# Nanobody design against phosphoribosyl-AMP cyclohydrolase

Phosphoribosyl-AMP cyclohydrolase is an enzyme of histidine biosynthesis. The site considered here combines the end of a helix, neighbouring strands and the loops around them.

Target sequence: MVELNFEKSVDGLLPAVVQDYVSGEVLMLAYINKLSWEKTLETGQAHYWSRSRNSLWLKGESSGNVQVIHDILVDCDSDTVVFKVDQIGDAACHTGHRSCFFRRVHQGELVVEGKPLFDPAQVYGSK

Starting nanobody: QVQLQESGGGLVQPGGSLRLSCAASGTTLSRGGAGWYRQAPGKERELVASILGSGGTNYAESVEGRFTISRDNVKNTLYLQMNSLKPEDTAMYYCRDAYSNSWGQGTQVTVSS

Here is the predicted structure of the unmutated complex.
């Protein structure tokens, strides 16, 4: 089993960059600890550690919209990983966007780029 | 409907070899990866080996260097070549598809003198 350098982090957490395995689109960034890392390797489904809940997090557990691991890359220091995933259910972000990185920095403002997979205004009313 | 059918188990002497096969239908083993798991009597099911859609492999420390996982994407079939078998390798061996989260029925491997 590949081991990561969790001891380099004060809280035992390392970043995981999550990419769509076909397009290469960066979908989200989350954190893993040794337990979530081992669960990801064991199951082939992405598991993260939630600092706010202090608990293991299987992405999409209740909805069934898990992130199925296609490939894993590890950086030169073994302290950052890339999960190349098939994002079941299409949207990685609760806003309905496929990616959590849907806002662009432009002229001192955040500009929404692209459209969500469902129209939040139709679901929740006008802006 | 997803079906995973294991074969190739049996009785073998210590130091012997077996090759397990898992034929899949209703799913594509290369999409999300696949793996072999085992469960000995009175123990929890444990990962033996896995192979990602990209072809990257992962092995339990107890079998590394002795077992080799492989996948034939044309036949949609997962294999486990087990060499230098030991009595502690005795277990029911299961195939799993990570994409569908489906399990086979298992094939028994028994290593005894």
């Amino acid at each position: 089993m590949v081991e990561l350098n969790f001891e380099k982090s004060v809280d035992g957490l390392l970043p995981a960059v999550v990419q769509d395995y076909v397009s290469g689109e960066v979908l989200m960034l989350a954190y893993i600890n040794k337990l979530s890392w081992e669960k990801t390797l064991e199951t082939g489904q992405a598991h993260y550690w939630s600092r706010s809940r202090n608990s293991l997090w299987l992405k999409g557990e209740s909805s069934g919209n898990v992130q199925v691991i296609h490939d894993i890359l590890v950086d030169c220091d073994s302290d950052t990983v890339v999960f190349k995933v098939d994002q079941i259910g299409d949207a990685a972000c609760h806003t309905g966007h496929r990616s959590c990185f849907f806002r662009r920095v432009h002229q001192g403002e955040l500009v929404v780029e692209g459209k969500p997979l469902f129209d939040p205004a139709q679901v929740y009313g006008s802006k | 409907q997803v079906q995973l059918q294991e074969s190739g188990g049996g009785l073998v002497q210590p130091g012997g070899s077996l090759r397990l096969s898992c034929a899949a239908s209703g799913t594509t083993l290369s999409r999300g990866g696949a793996g072999w798991y085992r469960q000995a009597p009175g123990k929890e099911r444990e990962l033996v080996a896995s192979i990602l859609g990209s072809g990257g492999t992962n092995y339990a420390e107890s079998v590394e260097g002795r077992f080799t996982i492989s996948r034939d994407n044309v036949k949609n079939t997962l294999y486990l070549q087990m060499n230098s078998l030991k009595p502690e390798d005795t277990a029911m061996y299961y195939c799993r598809d990570a994409y569908s989260n489906s399990w086979g029925q298992g094939t028994q491997v028994t290593v005894s003198s």

All structures are computed models, and the binding outcomes are predicted from them rather than measured. Numbering is sequential along each chain, not by an antibody scheme.

At the start, the binder's CDR2 lies along the target strand at I69 to D71, and its CDR1 residue R31 forms a salt bridge with target D86. The framework meets the target helix at E42, while CDR3 reaches target T43, V68 and I88. Each step makes one mutation in the best design so far and is compared with that design.

## CDR1 and the end of the helix

The first step, G33Y, replaces a CDR1 glycine that has no stable contact with the target. Computed binding goes up sharply, and the mutation is kept. The tyrosine packs against target L41, T43 and G44 and hydrogen-bonds to the backbone of L41 and E42, while its own backbone pairs with target I69. Binder Y99 also shifts from target V68 to D86. The ring probably fills empty space, with its hydroxyl satisfying exposed backbone groups at the helix end.

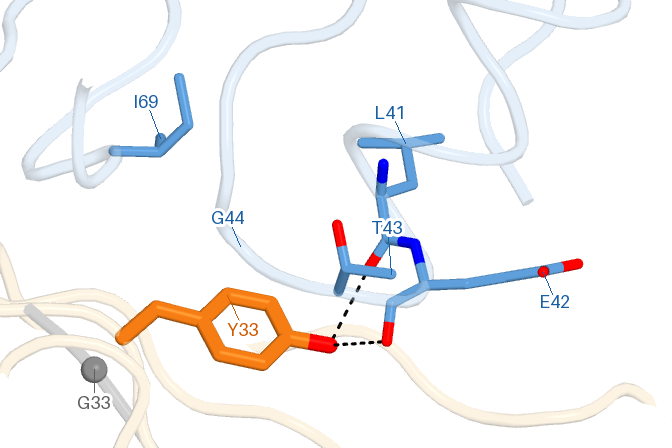
G33Y with target L41 to G44 and I69, showing the old residue in gray, the new side chain in orange and target residues in blue. In every panel, a dashed line is a polar contact in that particular model; the text follows the consensus of the predictions, so the two can differ.

## CDR2 and the target strand

S54L changes a CDR2 serine that bonds to the backbone of target H70 through both its main chain and its hydroxyl, and also hydrogen-bonds to and rests against target D71. The predicted effect is strongly negative. The model finds no reliable placement for this binder, so losing the hydroxyl is only a plausible cause.

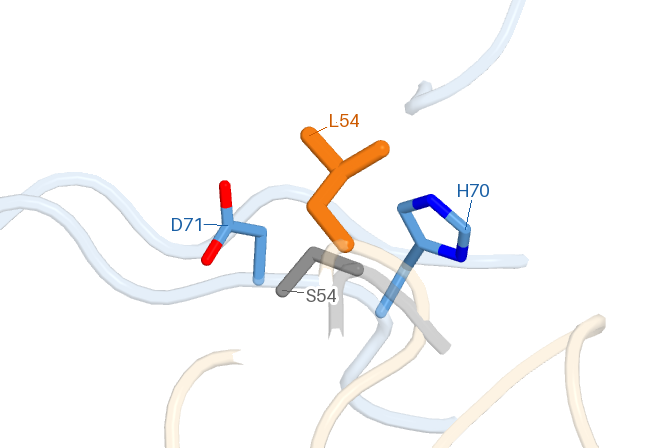
S54L beside target H70 and D71.

S54N puts a polar amide in place of the same serine, facing target H70 and D71. Predicted binding is greatly reduced. Asparagine still touches and hydrogen-bonds to D71, but the bonds to the H70 backbone disappear. Polarity alone seems insufficient, and serine's short reach may be what lets the backbones meet.

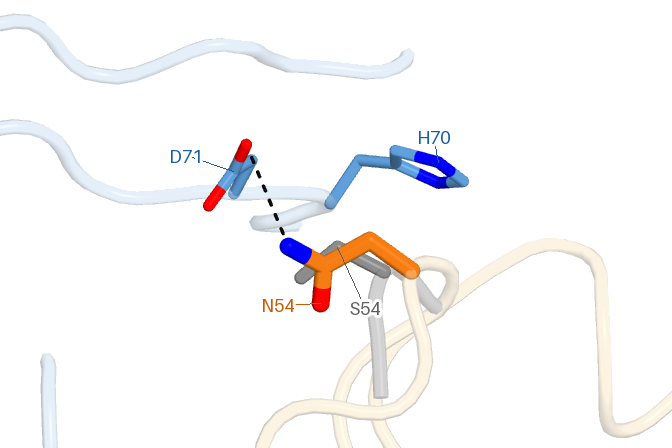
S54N beside target H70 and D71.

Nearby, L52F exchanges a leucine lying against target D71 for an aromatic ring. Predicted binding is essentially unchanged, and leucine stays. Phenylalanine contacts target I69 and I72 instead, apparently trading one patch of packing for another of similar value.

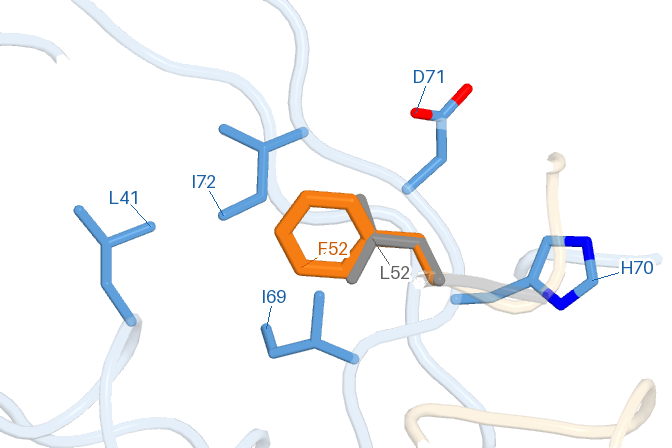
L52F with target L41 and I69 to I72.

G53A adds a methyl group to the CDR2 glycine whose backbone pairs with target H70. The modelled interface deteriorates markedly. Alanine keeps that pairing and touches H70, but binder R31 and S54 lose hydrogen bonds to H70, and binder Y33 loses its bond to target I69. Even a methyl may be enough to push the neighbouring residues out of position.

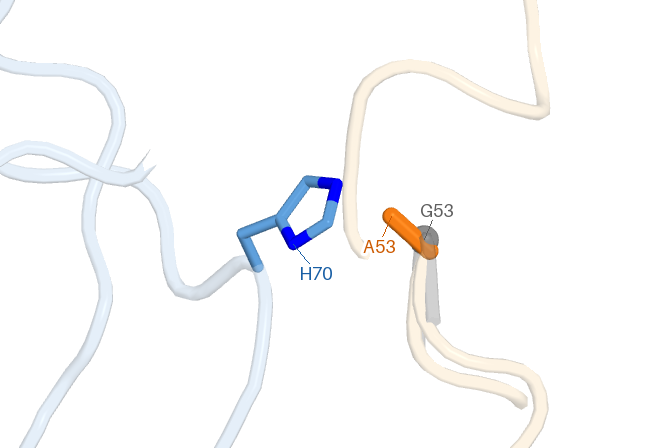
G53A next to target H70.

S50I places a branched hydrophobic side chain at a CDR2 position that only grazes target L41. Computed binding drops steeply. Isoleucine makes no better contact with L41, binder S54 loses its side-chain bond to the target H70 backbone, and binder Y99 slips from target D86 to V68. The bulk seems to disturb the loop without adding useful packing.

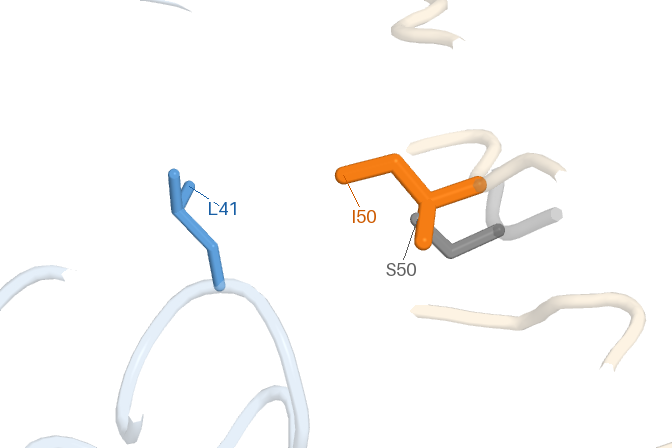
S50I near target L41.

S54H offers an imidazole in place of the serine bonded to target H70 and D71. This design is expected to be a much weaker binder. Histidine preserves the main-chain pairing and the D71 contacts, but lacks the side-chain bond to the H70 backbone. That points to the serine hydroxyl as an important anchor.

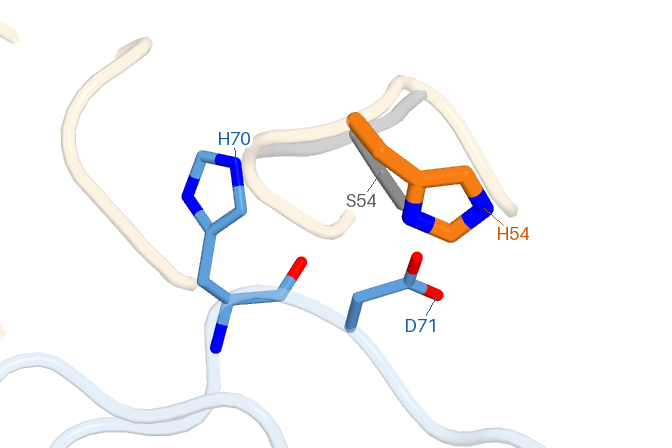
S54H beside target H70 and D71.

## CDR3 and CDR1 between helix and strands

R96T shortens the CDR3 arginine that hydrogen-bonds to the backbone of target T43. Predicted binding is much reduced. Threonine has no lasting target contact, and binder Y33 loses its pairing with target I69. New contacts from Y33 to target E42, and from binder Y99 to target V68 and D86, do not compensate. Arginine's length and positive charge probably suit the carbonyls exposed at the helix's C-terminal end.

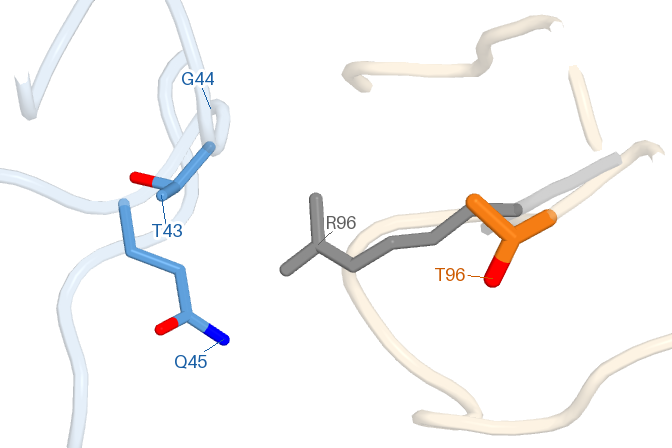
R96T with target T43, G44 and Q45.

Y99R replaces the CDR3 tyrosine resting on target D86 and I88. The modelled interface improves, and R99 is carried forward with Y33. Arginine forms a salt bridge with D86 and packs against target V68 and I88, while binder A98 gains a backbone hydrogen bond to target Q45. A charged tip on a long aliphatic stem likely fits this acid with its hydrophobic neighbours.

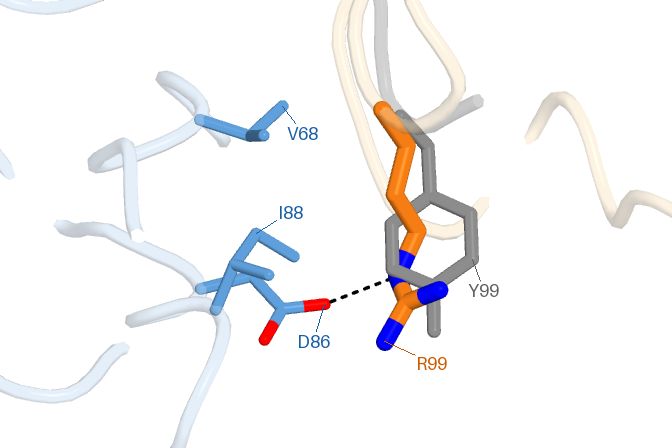
Y99R with target V68, D86 and I88.

A98I enlarges the adjacent alanine, which sits against target G44 and bonds through its backbone to target Q45. The predicted effect is large and negative. No dependable bound arrangement emerges, so there are no new contacts to interpret. A branched side chain may simply not fit so close to the target loop.

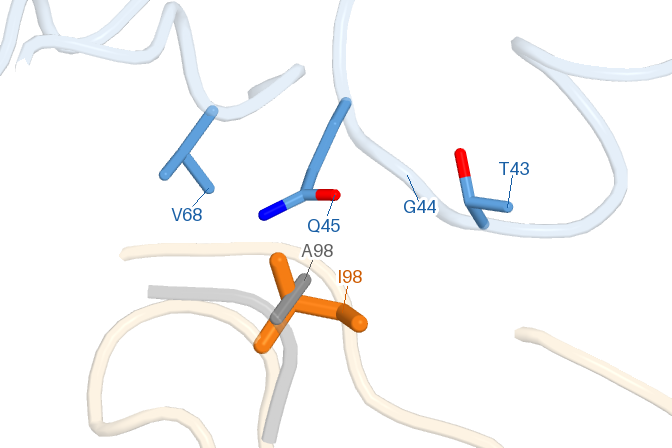
A98I with target T43, G44, Q45 and V68.

In CDR1, G32Y adds a ring to a glycine that only brushes target V68, I69 and H70. Computed binding goes down. The tyrosine contacts target Y21, V68 and D86 and hydrogen-bonds to D86, but binder R31 loses its salt bridge to that acid. The new contacts appear to displace a more valuable one.

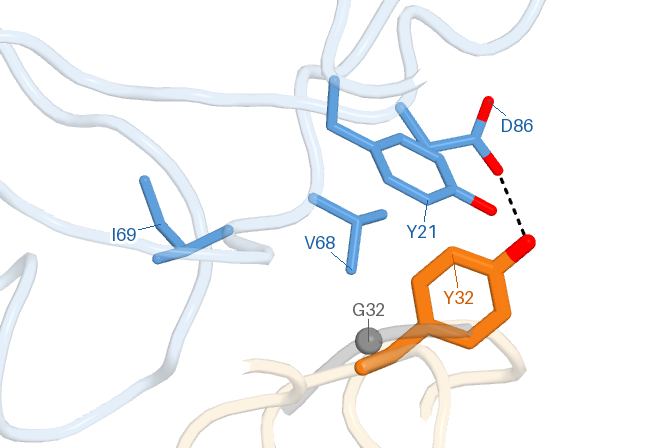
G32Y with target Y21, V68, I69 and D86.

Back in CDR3, A98L swaps the alanine at target G44 and Q45 for a side chain that branches farther out than isoleucine. Predicted binding falls heavily. The model again cannot place the binder with confidence, which suggests that size matters here more than the position of the branch.

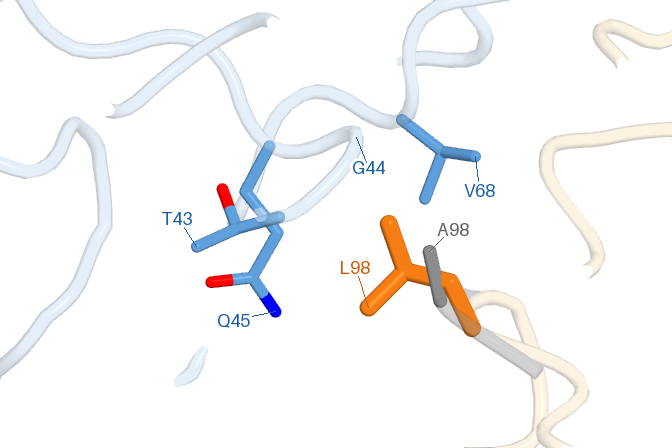
A98L with target T43, G44, Q45 and V68.

## CDR2 across strand and helix

L52R brings a positive charge to the position where leucine touches the acidic target D71. The result is expected to be a weaker binder. Arginine spreads along target I69 to I72 without forming a salt bridge, and binder Y33 loses its packing with target L41 and its pairing with I69. Since phenylalanine is tolerated, charge or reach is a likelier cause than bulk alone.

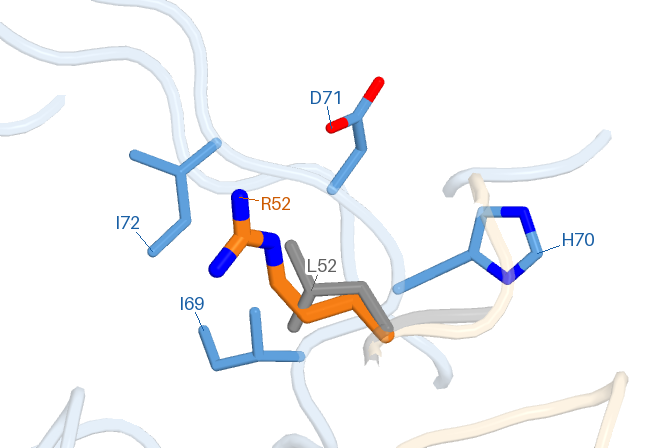
L52R with target I69, H70, D71 and I72.

S54Y replaces the serine bonded to target H70 and D71 with a much larger hydroxyl-bearing residue. Computed binding goes far down. Tyrosine keeps the main-chain pairing and lies against both residues, but the side-chain hydrogen bonds vanish and binder L52 leaves D71. A hydroxyl seems useful here only when held close to the backbone.

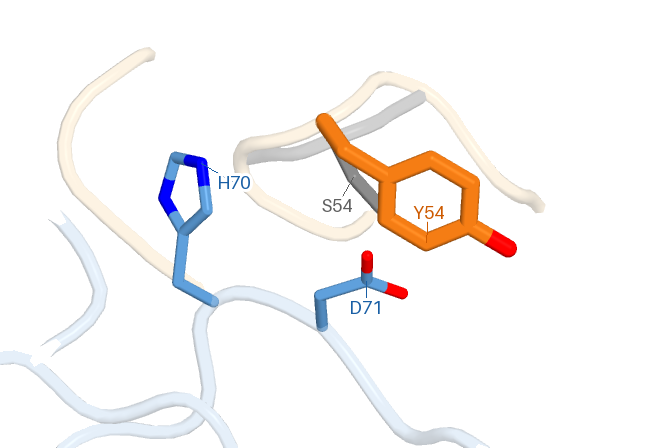
S54Y beside target H70 and D71.

N58I makes a hydrophobic residue of a CDR2 asparagine that scarcely reaches target M1 and L41. Predicted binding is improved, and I58 joins Y33 and R99 in the best design so far. Isoleucine packs against both M1 and L41. Covering these nonpolar side chains probably outweighs the accompanying loss of the backbone bond between binder Y33 and target I69.

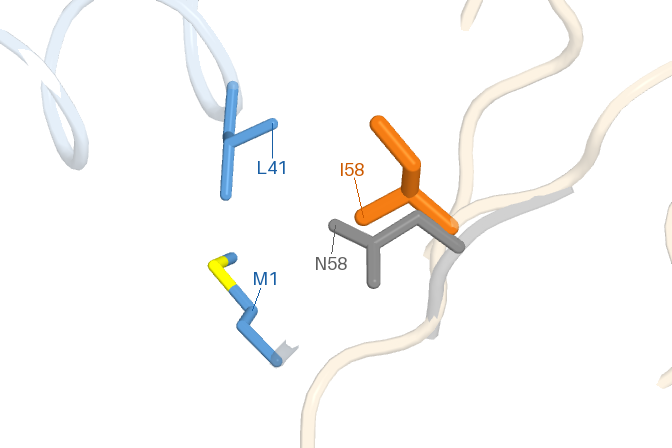
N58I with target M1 and L41.

## CDR3 and the loop after the helix

A98W puts an indole where alanine meets target G44 and Q45. The modelled interface deteriorates severely. Tryptophan instead lies on target E42 and T43 and hydrogen-bonds to the T43 backbone. Binder R31 loses its links to target H70 and D86, and binder Y33 its bond to E42. Making room for the ring appears to pull CDR1 out of place, consistent with the other large residues tried here.

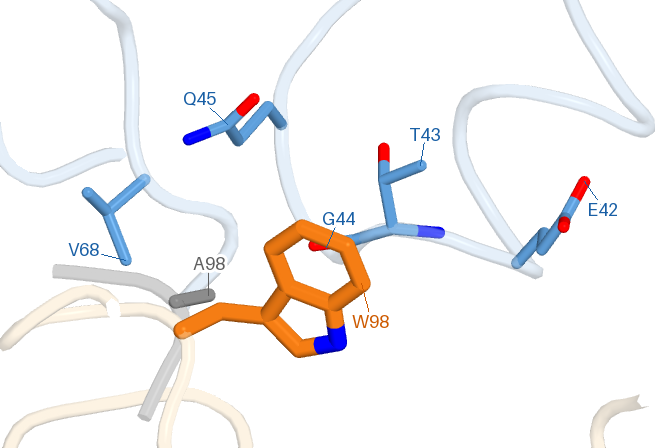
A98W with target E42 to Q45 and V68.

## The whole interface

The best design overall carries G33Y, N58I and Y99R. Its interface is modelled with confidence, and it is expected to be a much stronger binder than the starting nanobody.

Final sequence: QVQLQESGGGLVQPGGSLRLSCAASGTTLSRGYAGWYRQAPGKERELVASILGSGGTIYAESVEGRFTISRDNVKNTLYLQMNSLKPEDTAMYYCRDARSNSWGQGTQVTVSS

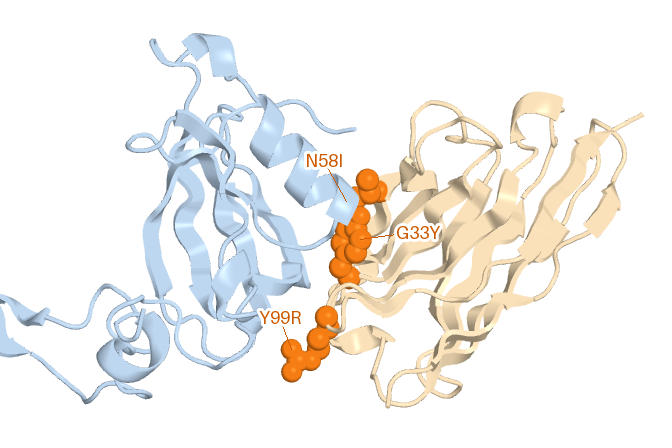
The final complex, with the target in pale blue, the binder in pale orange and the side chains changed by G33Y, N58I and Y99R as orange spheres.

At the target helix, the predictions favor a binder that combines packing with hydrogen bonds to the backbone. Binder Y33 does both, Y37 and R96 supply further bonds, L47 rests on target E42, and a hydrophobic I58 covers target M1 and L41. At target D86 they favor positive charge, from binder R31 and R99, with the stem of R99 against target V68 and I88.

Where the chains come close, the predictions favor small binder residues: glycine at 53, serine at 54 for its short bond to the target H70 backbone, and alanine at 98. Position 52 accepts leucine or phenylalanine. The changes to avoid, on these predictions, are arginine at 52, shortening R96 to threonine, and added bulk at binder positions 32, 50, 53, 54 or 98, where any new contact tends to cost an existing hydrogen bond or salt bridge.